The target was the MutT protein (7,8-dihydro-8-oxoguanine-triphosphatase) from the Parcubacteria group, possibly a single domain of it.

Target sequence: MKEYLGVAAIIVYDRKLLLMLRDNFARRHPGRWALVGGKLEPGENFDAAIRRELKEEIGIVPEQLVEIAEYAHIDPDAAGKWSKFYFSVLTKDEYDKINKGEEGEKIDFFSIEELADLNPVGLILQNPERLEILKKMITTQKPISGL

Starting minibinder: SDEDVLTEEEIQKKLDIAVLLLDLMDVDVDDVYLLLRRYEVGGNTVAVAYGRHRDEPNTDPRPWRVFLNGVEVGAFATQKEAVAFAKKLAKELQ

Here is the predicted structure of the unmutated complex.
Amino acid sequence: MKEYLGVAAIIVYDRKLLLMLRDNFARRHPGRWALVGGKLEPGENFDAAIRRELKEEIGIVPEQLVEIAEYAHIDPDAAGKWSKFYFSVLTKDEYDKINKGEEGEKIDFFSIEELADLNPVGLILQNPERLEILKKMITTQKPISGL
Amino acid sequence: SDEDVLTEEEIQKKLDIAVLLLDLMDVDVDDVYLLLRRYEVGGNTVAVAYGRHRDEPNTDPRPWRVFLNGVEVGAFATQKEAVAFAKKLAKELQ
Repeated sequence: MKEYLGVAAIIVYDRKLLLMLRDNFARRHPGRWALVGGKLEPGENFDAAIRRELKEEIGIVPEQLVEIAEYAHIDPDAAGKWSKFYFSVLTKDEYDKINKGEEGEKIDFFSIEELADLNPVGLILQNPERLEILKKMITTQKPISGL
Repeated sequence: SDEDVLTEEEIQKKLDIAVLLLDLMDVDVDDVYLLLRRYEVGGNTVAVAYGRHRDEPNTDPRPWRVFLNGVEVGAFATQKEAVAFAKKLAKELQ
């Protein structure tokens, strides 16, 4: 039985990472940047969920979406919950079609150097092994298998 | 079998990837199951996973888990035990 399923994607263009701003409570929760993605809807499989989330959040669905990882994470009182992660390198046409939300303030692309200034991403990347993993995917534009 | 058993280095690399991705998803979790092996048999998924705290040494005496279609069906002290159980289960599902 799978409870609470989520999807997220590492989207790369021109060696920059696409992130989404989750700042909807600025006074109590300063802006937080995270991968595009979200929860599955009832009856939805992972592939349908990531395609729906991408259409909703960036206005396109990349032609190439490669599964790179699937992990269980657990609520202490429940059976494991599962998340699936995808990877894509956009074409120029796909990049040009991205809808940056209503005013272009909710998503943007960041170089590895720019990530250091983003909350909470900059803190995550102070770990050198995690920085190297992400940097490699972004700079080589190739997925890293989690399997 | 030894070909299905991951080294400590491989496990650590998978842990680093898992923590990175979960943190980038901005999910607040301390414990993770690293999906290490998957067997797809007749519409069923048998998975071997390693449960641990993201940053601290593992204190769970049976951190190796086996899942059938996302439901935990076994907990084991060693990777070899979990893999053997998973292979037997997958064979029975053929």

All structures and outcomes here were computed, and none was tested by experiment.

## Mutant 1

D23E, in the binder's first helix, left predicted binding about the same. The longer acid still touched target I124 and added a salt bridge to target R130, without evident benefit. The starting design remained the parent.

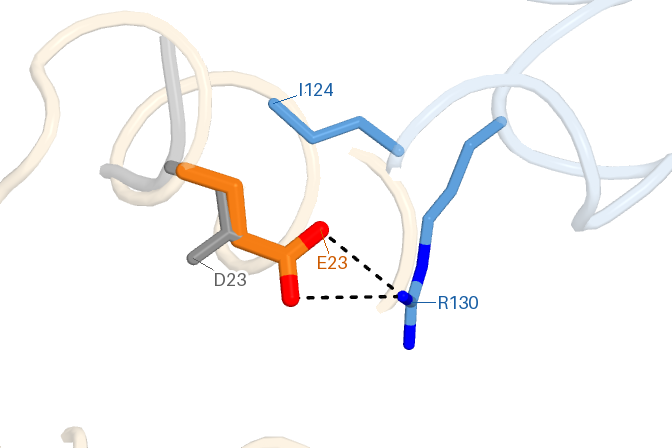
D23E beside target I124 and R130, with the old side chain gray, the new one orange and target residues blue. Only one of the repeated predictions is pictured each time, with dashes for its possible hydrogen bonds; the text counts only contacts that most of the models share.

## Mutant 2

With D16E and V27M, predicted affinity was essentially unchanged. E16, in the first helix, paired with target R130 but also approached the acidic target E129, so attraction and repulsion may have cancelled. In the following loop, M27 rested on target Y4, whereas valine had grazed target H73. Neither replacement was kept.

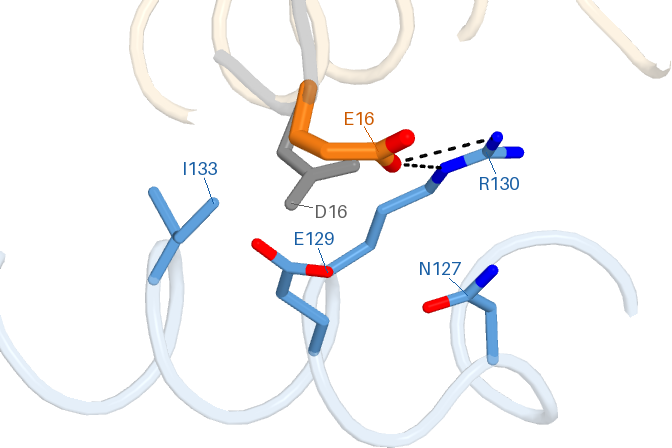
D16E with target E129, R130 and I133.

## Mutant 3

L24Y with M25L made predicted binding far weaker, and no reliable pose emerged. At the helix's end, binder L24 had sat against target L35, V121 and L134, with a backbone hydrogen bond to that L35. Binder M25 had lain on target G6, V7, A8 and F85. Tyrosine may have been too bulky for the leucine's site, though the pair was tested together and discarded.

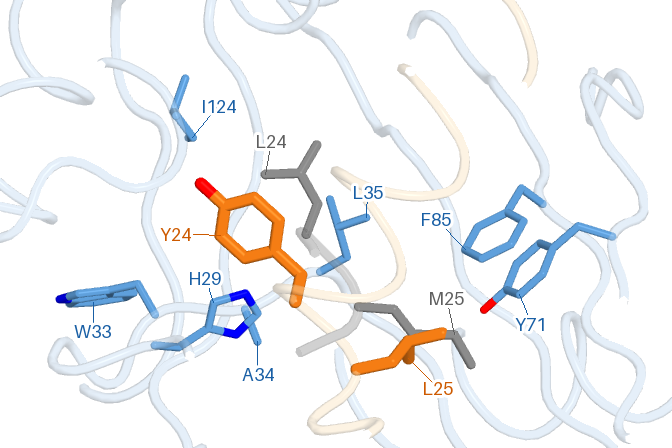
L24Y and M25L near target A34, L35, F85 and I124.

## Mutant 4

Computed binding went up with L22Y and A47E. Binder L22 had rested on target F85; tyrosine also reached target Y71 and S83 and hydrogen-bonded to the Y71 backbone, plausibly suiting this partly aromatic, partly polar surface. In the binder's second strand, E47 leaned on target W82, which alanine had only brushed, although it came near the like-charged target E70. The two shared the credit, and this mutant became the parent.

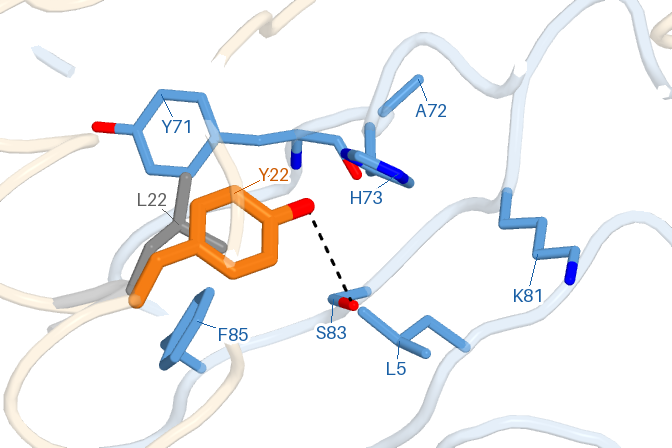
L22Y among target Y71, S83 and F85.

## Mutant 5

L21F was predicted to weaken binding and was not kept. The ring retained leucine's contacts with target I10, I68 and F85 and extended to A69, Y71, M137 and I144. However, binder D16 lost its salt bridge to target R130, and binder F67 left target W82. Accommodating the ring may have strained the fit elsewhere.

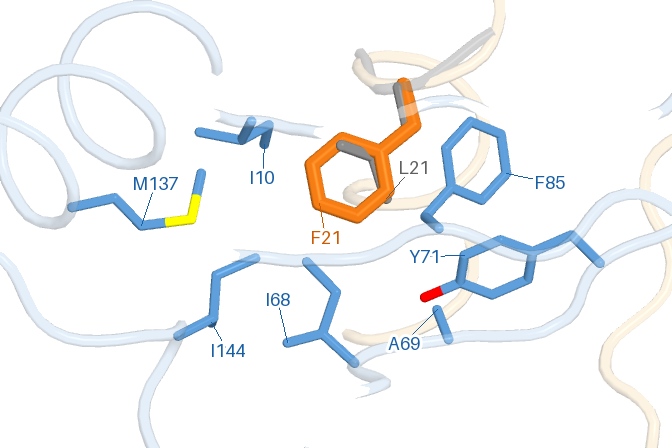
L21F among target I10, I68, Y71, F85 and M137.

## Mutant 6

When L21F came with M25L, predicted binding matched the parent's. The binder shifted, and F21 now faced target A8, A9 and L35 as well as I10, I68 and F85. Binder L25 settled on target A8, L35 and F85. M25L thus offset the ring's cost, perhaps because the shorter side chain let it sit differently. The parent stayed.

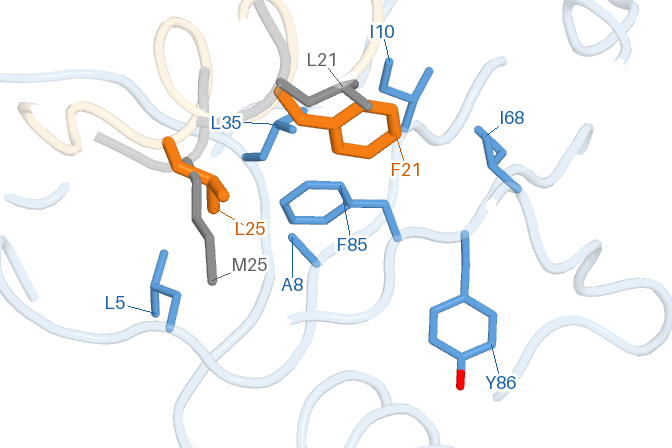
L21F and M25L with target A8, I10, L35, I68 and F85.

## Mutant 7

D16N and L34Y brought no real change in predicted affinity. Binder N16 traded the salt bridge with target R130 for a hydrogen bond to target E129, suggesting that the bridge was dispensable. In the binder's first strand, Y34 lay against target Y71 as leucine had. Both were dropped.

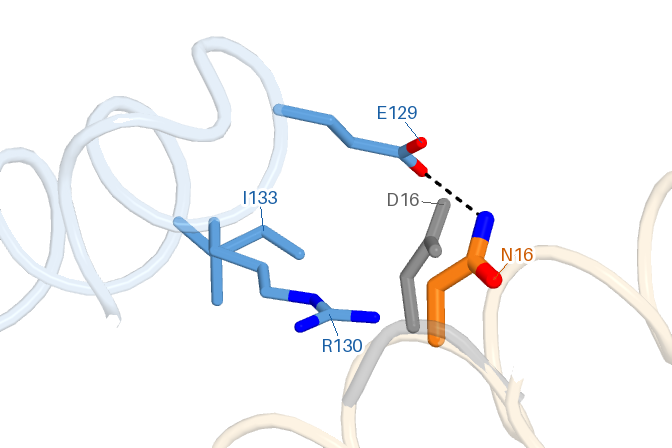
D16N near target E129, R130 and I133.

## Mutant 8

Computed binding fell sharply with L24V alone. Valine touched target L35 and G37 but lost V121, L134 and the backbone hydrogen bond to L35. The salt bridges from binder D16 to target R130 and binder D26 to target R32 also disappeared. Short, beta-branched valine probably could not anchor the helix end as leucine did, and the parent was retained.

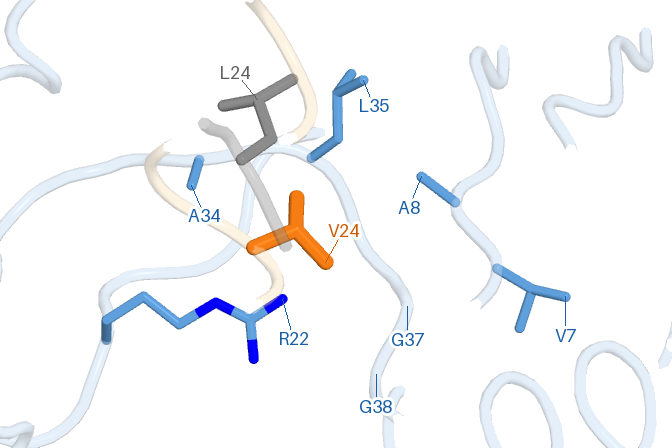
L24V near target A34, L35 and G37, with the old binder overlaid on the new pose.

## Mutant 9

Together, L20E, L21F, Y22L and D31E greatly decreased predicted affinity, leaving no dependable pose, and were set aside. Binder L20 had covered target R130, I133 and L134, a largely greasy patch where burying an acid would likely be costly. The mutant also removed Y22's hydrogen-bonding group, introduced F21 without L25 and lengthened D31, whose backbone had paired with target I74. No single cause could be assigned.

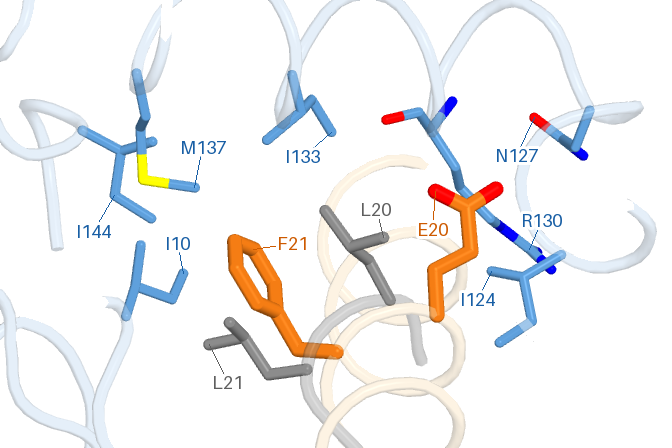
L21F and L20E overlaid on the earlier pose, near target I10, R130, I133 and M137.

## Mutant 10

Predicted binding was stronger with V19D, L21F, M25L and D26Q. The binder shifted, and F21 and L25 sat much as in mutant 6. Binder D19 lay against target R130 as valine had, while binder D23 formed a salt bridge to that arginine. In the loop, Q26 gave up aspartate's salt bridge with target R32, instead resting on target R32 and P120 and hydrogen-bonding to the target W33 backbone.

Since L21F with M25L had been neutral, the gain apparently required V19D, D26Q or both. All four passed into the new parent.

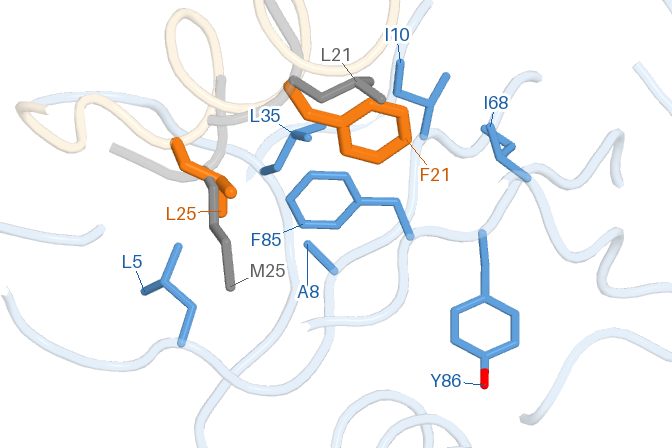
L21F and M25L with target L5, A8, I10, L35 and F85.

## Mutant 11

Reversing an earlier replacement, Y22L decreased predicted affinity. Tyrosine had lain on target F85 and hydrogen-bonded to target H73; leucine lost both and touched target Y71 instead. This single change supported a role for the large, polar ring, and Y22 stayed.

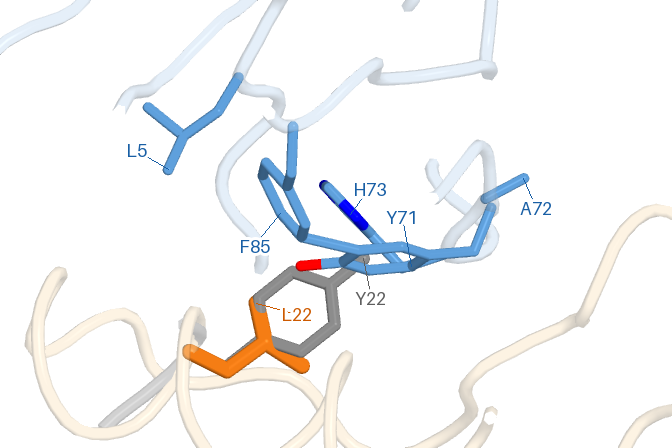
Y22L near target Y71, H73 and F85.

## Mutant 12

K14R, A18E, L25V and D31N were predicted to weaken binding severely, and the binder could not be placed with confidence. Binder K14 had hydrogen-bonded to target I68 and Y71, and binder A18 had fitted against that Y71. Glutamate may have crowded this spot, or valine underfilled L25's hydrophobic site. Binder D31 had made only glancing contact. The effects were inseparable, and none was carried forward.

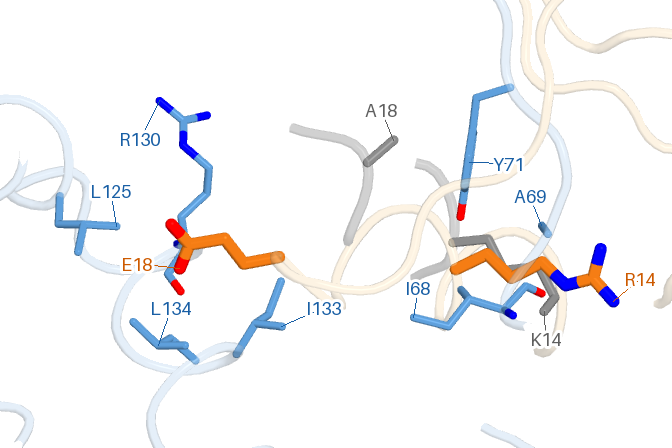
K14R and A18E overlaid on the earlier pose, near target I68, A69 and Y71.

## Mutant 13

Predicted binding was much weaker with L24K and L34F, again without a trustworthy pose. Binder L24 had nestled among target I10, L17, L35, L125 and L134, nonpolar surroundings ill suited to lysine. Binder L34 had touched target Y71, but a ring there had been tolerated in mutant 7, making L24K the likelier cause. The parent stood.

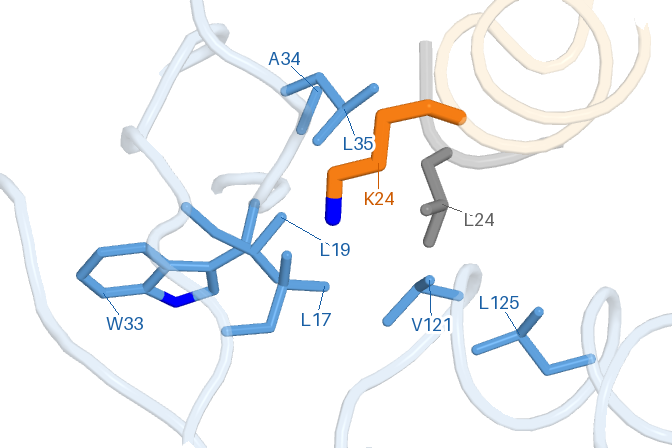
L24K overlaid on the earlier pose, near target L17, L35, V121 and L125.

## Mutant 14

E40T, in the binder's first strand, increased predicted affinity and gave the next parent. Neither side chain touched the target consistently. Binder I17 gained contact with target L147, but the contacts did not really explain the result.

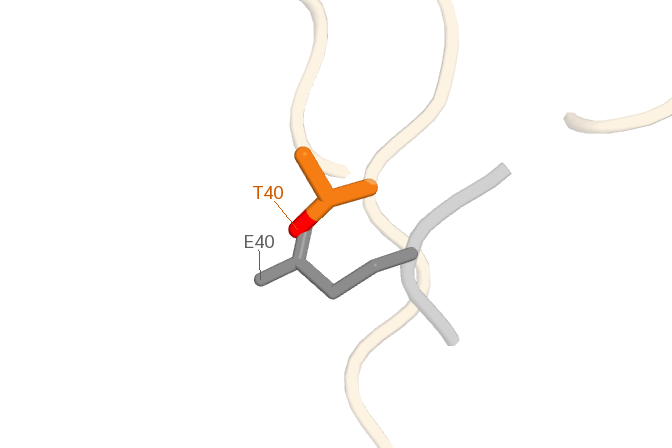
E40T, with no target residue close enough to draw.

## Mutant 15

L20V with W64F was predicted to strengthen binding, and both were kept. Binder V20 lost leucine's contact with target I10 but still covered target R130, I133 and L134, so a smaller hydrophobic residue apparently sufficed. Position 64, in the binder's third strand, had no lasting target contact before or after. The source of the gain remained unclear.

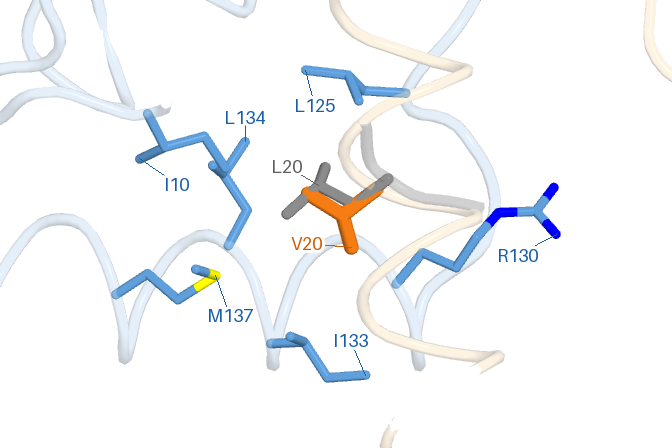
L20V with target I10, R130, I133 and L134.

## Mutant 16

Computed binding went down with Y22F and A49T, so neither was adopted. Binder F22 kept target F85 but lost tyrosine's contacts with target L5 and H73. In the second strand, T49 only skimmed target W82, as alanine had, while binder Y33 lost contact with that tryptophan and binder E47 lost its hydrogen bond to it. The missing hydroxyl may have mattered, though A49T could also have contributed.

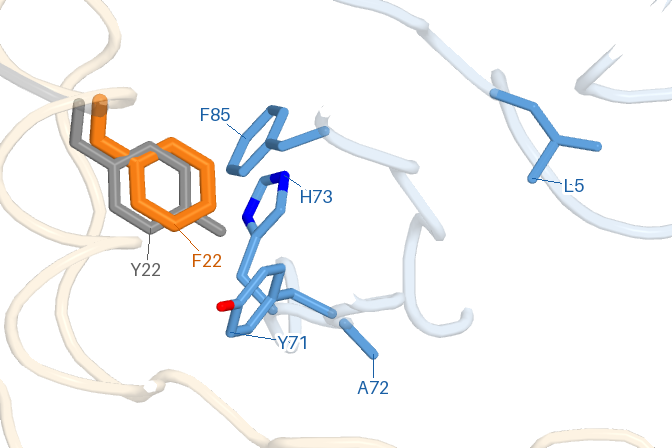
Y22F near target L5, H73 and F85.

## What the predictions favored

Mutant 15 was the best design overall, with far stronger predicted binding than the start. It carried V19D, L20V, L21F, Y22, L25, Q26, T40, E47 and F64 as its changed positions.

Final sequence: SDEDVLTEEEIQKKLDIADVFYDLLQVDVDDVYLLLRRYTVGGNTVEVAYGRHRDEPNTDPRPFRVFLNGVEVGAFATQKEAVAFAKKLAKELQ

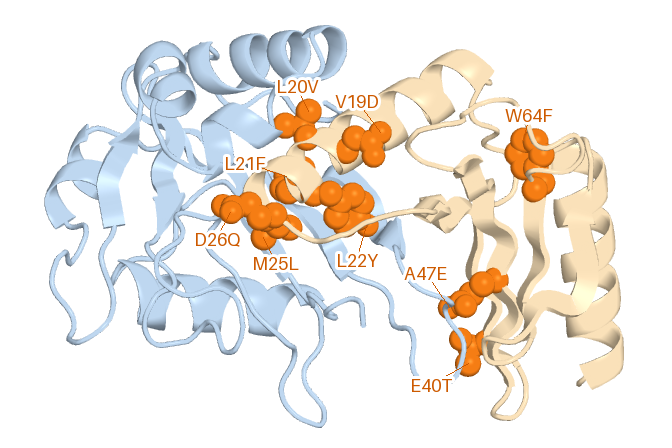
The final complex, with the target pale blue, the binder pale orange and side chains differing from the start as orange spheres.

The predictions favored a hydrophobic helix face laid against target A8, I10, L35, I68 and F85. Binder position 24 looked most demanding: every mutant that replaced its leucine, with something larger, smaller or charged, lost heavily. Phenylalanine suited position 21 only alongside leucine at 25. Tyrosine was preferred at 22, by target H73 and F85, and a modest hydrophobic side chain at 20, against target I133 and L134.

Around this core, the best design placed acids at 19 and 23 near target R130, and glutamine at 26 by the target W33 backbone. Its first strand paired with the backbone of target E70 and A72, while binder Y33, L35 and E47 met target W82.

The predictions argued against charge at binder positions 20 and 24 and, less certainly, against enlarging A18 or shrinking L25. Extra salt bridges or more contacts did not by themselves ensure stronger predicted binding.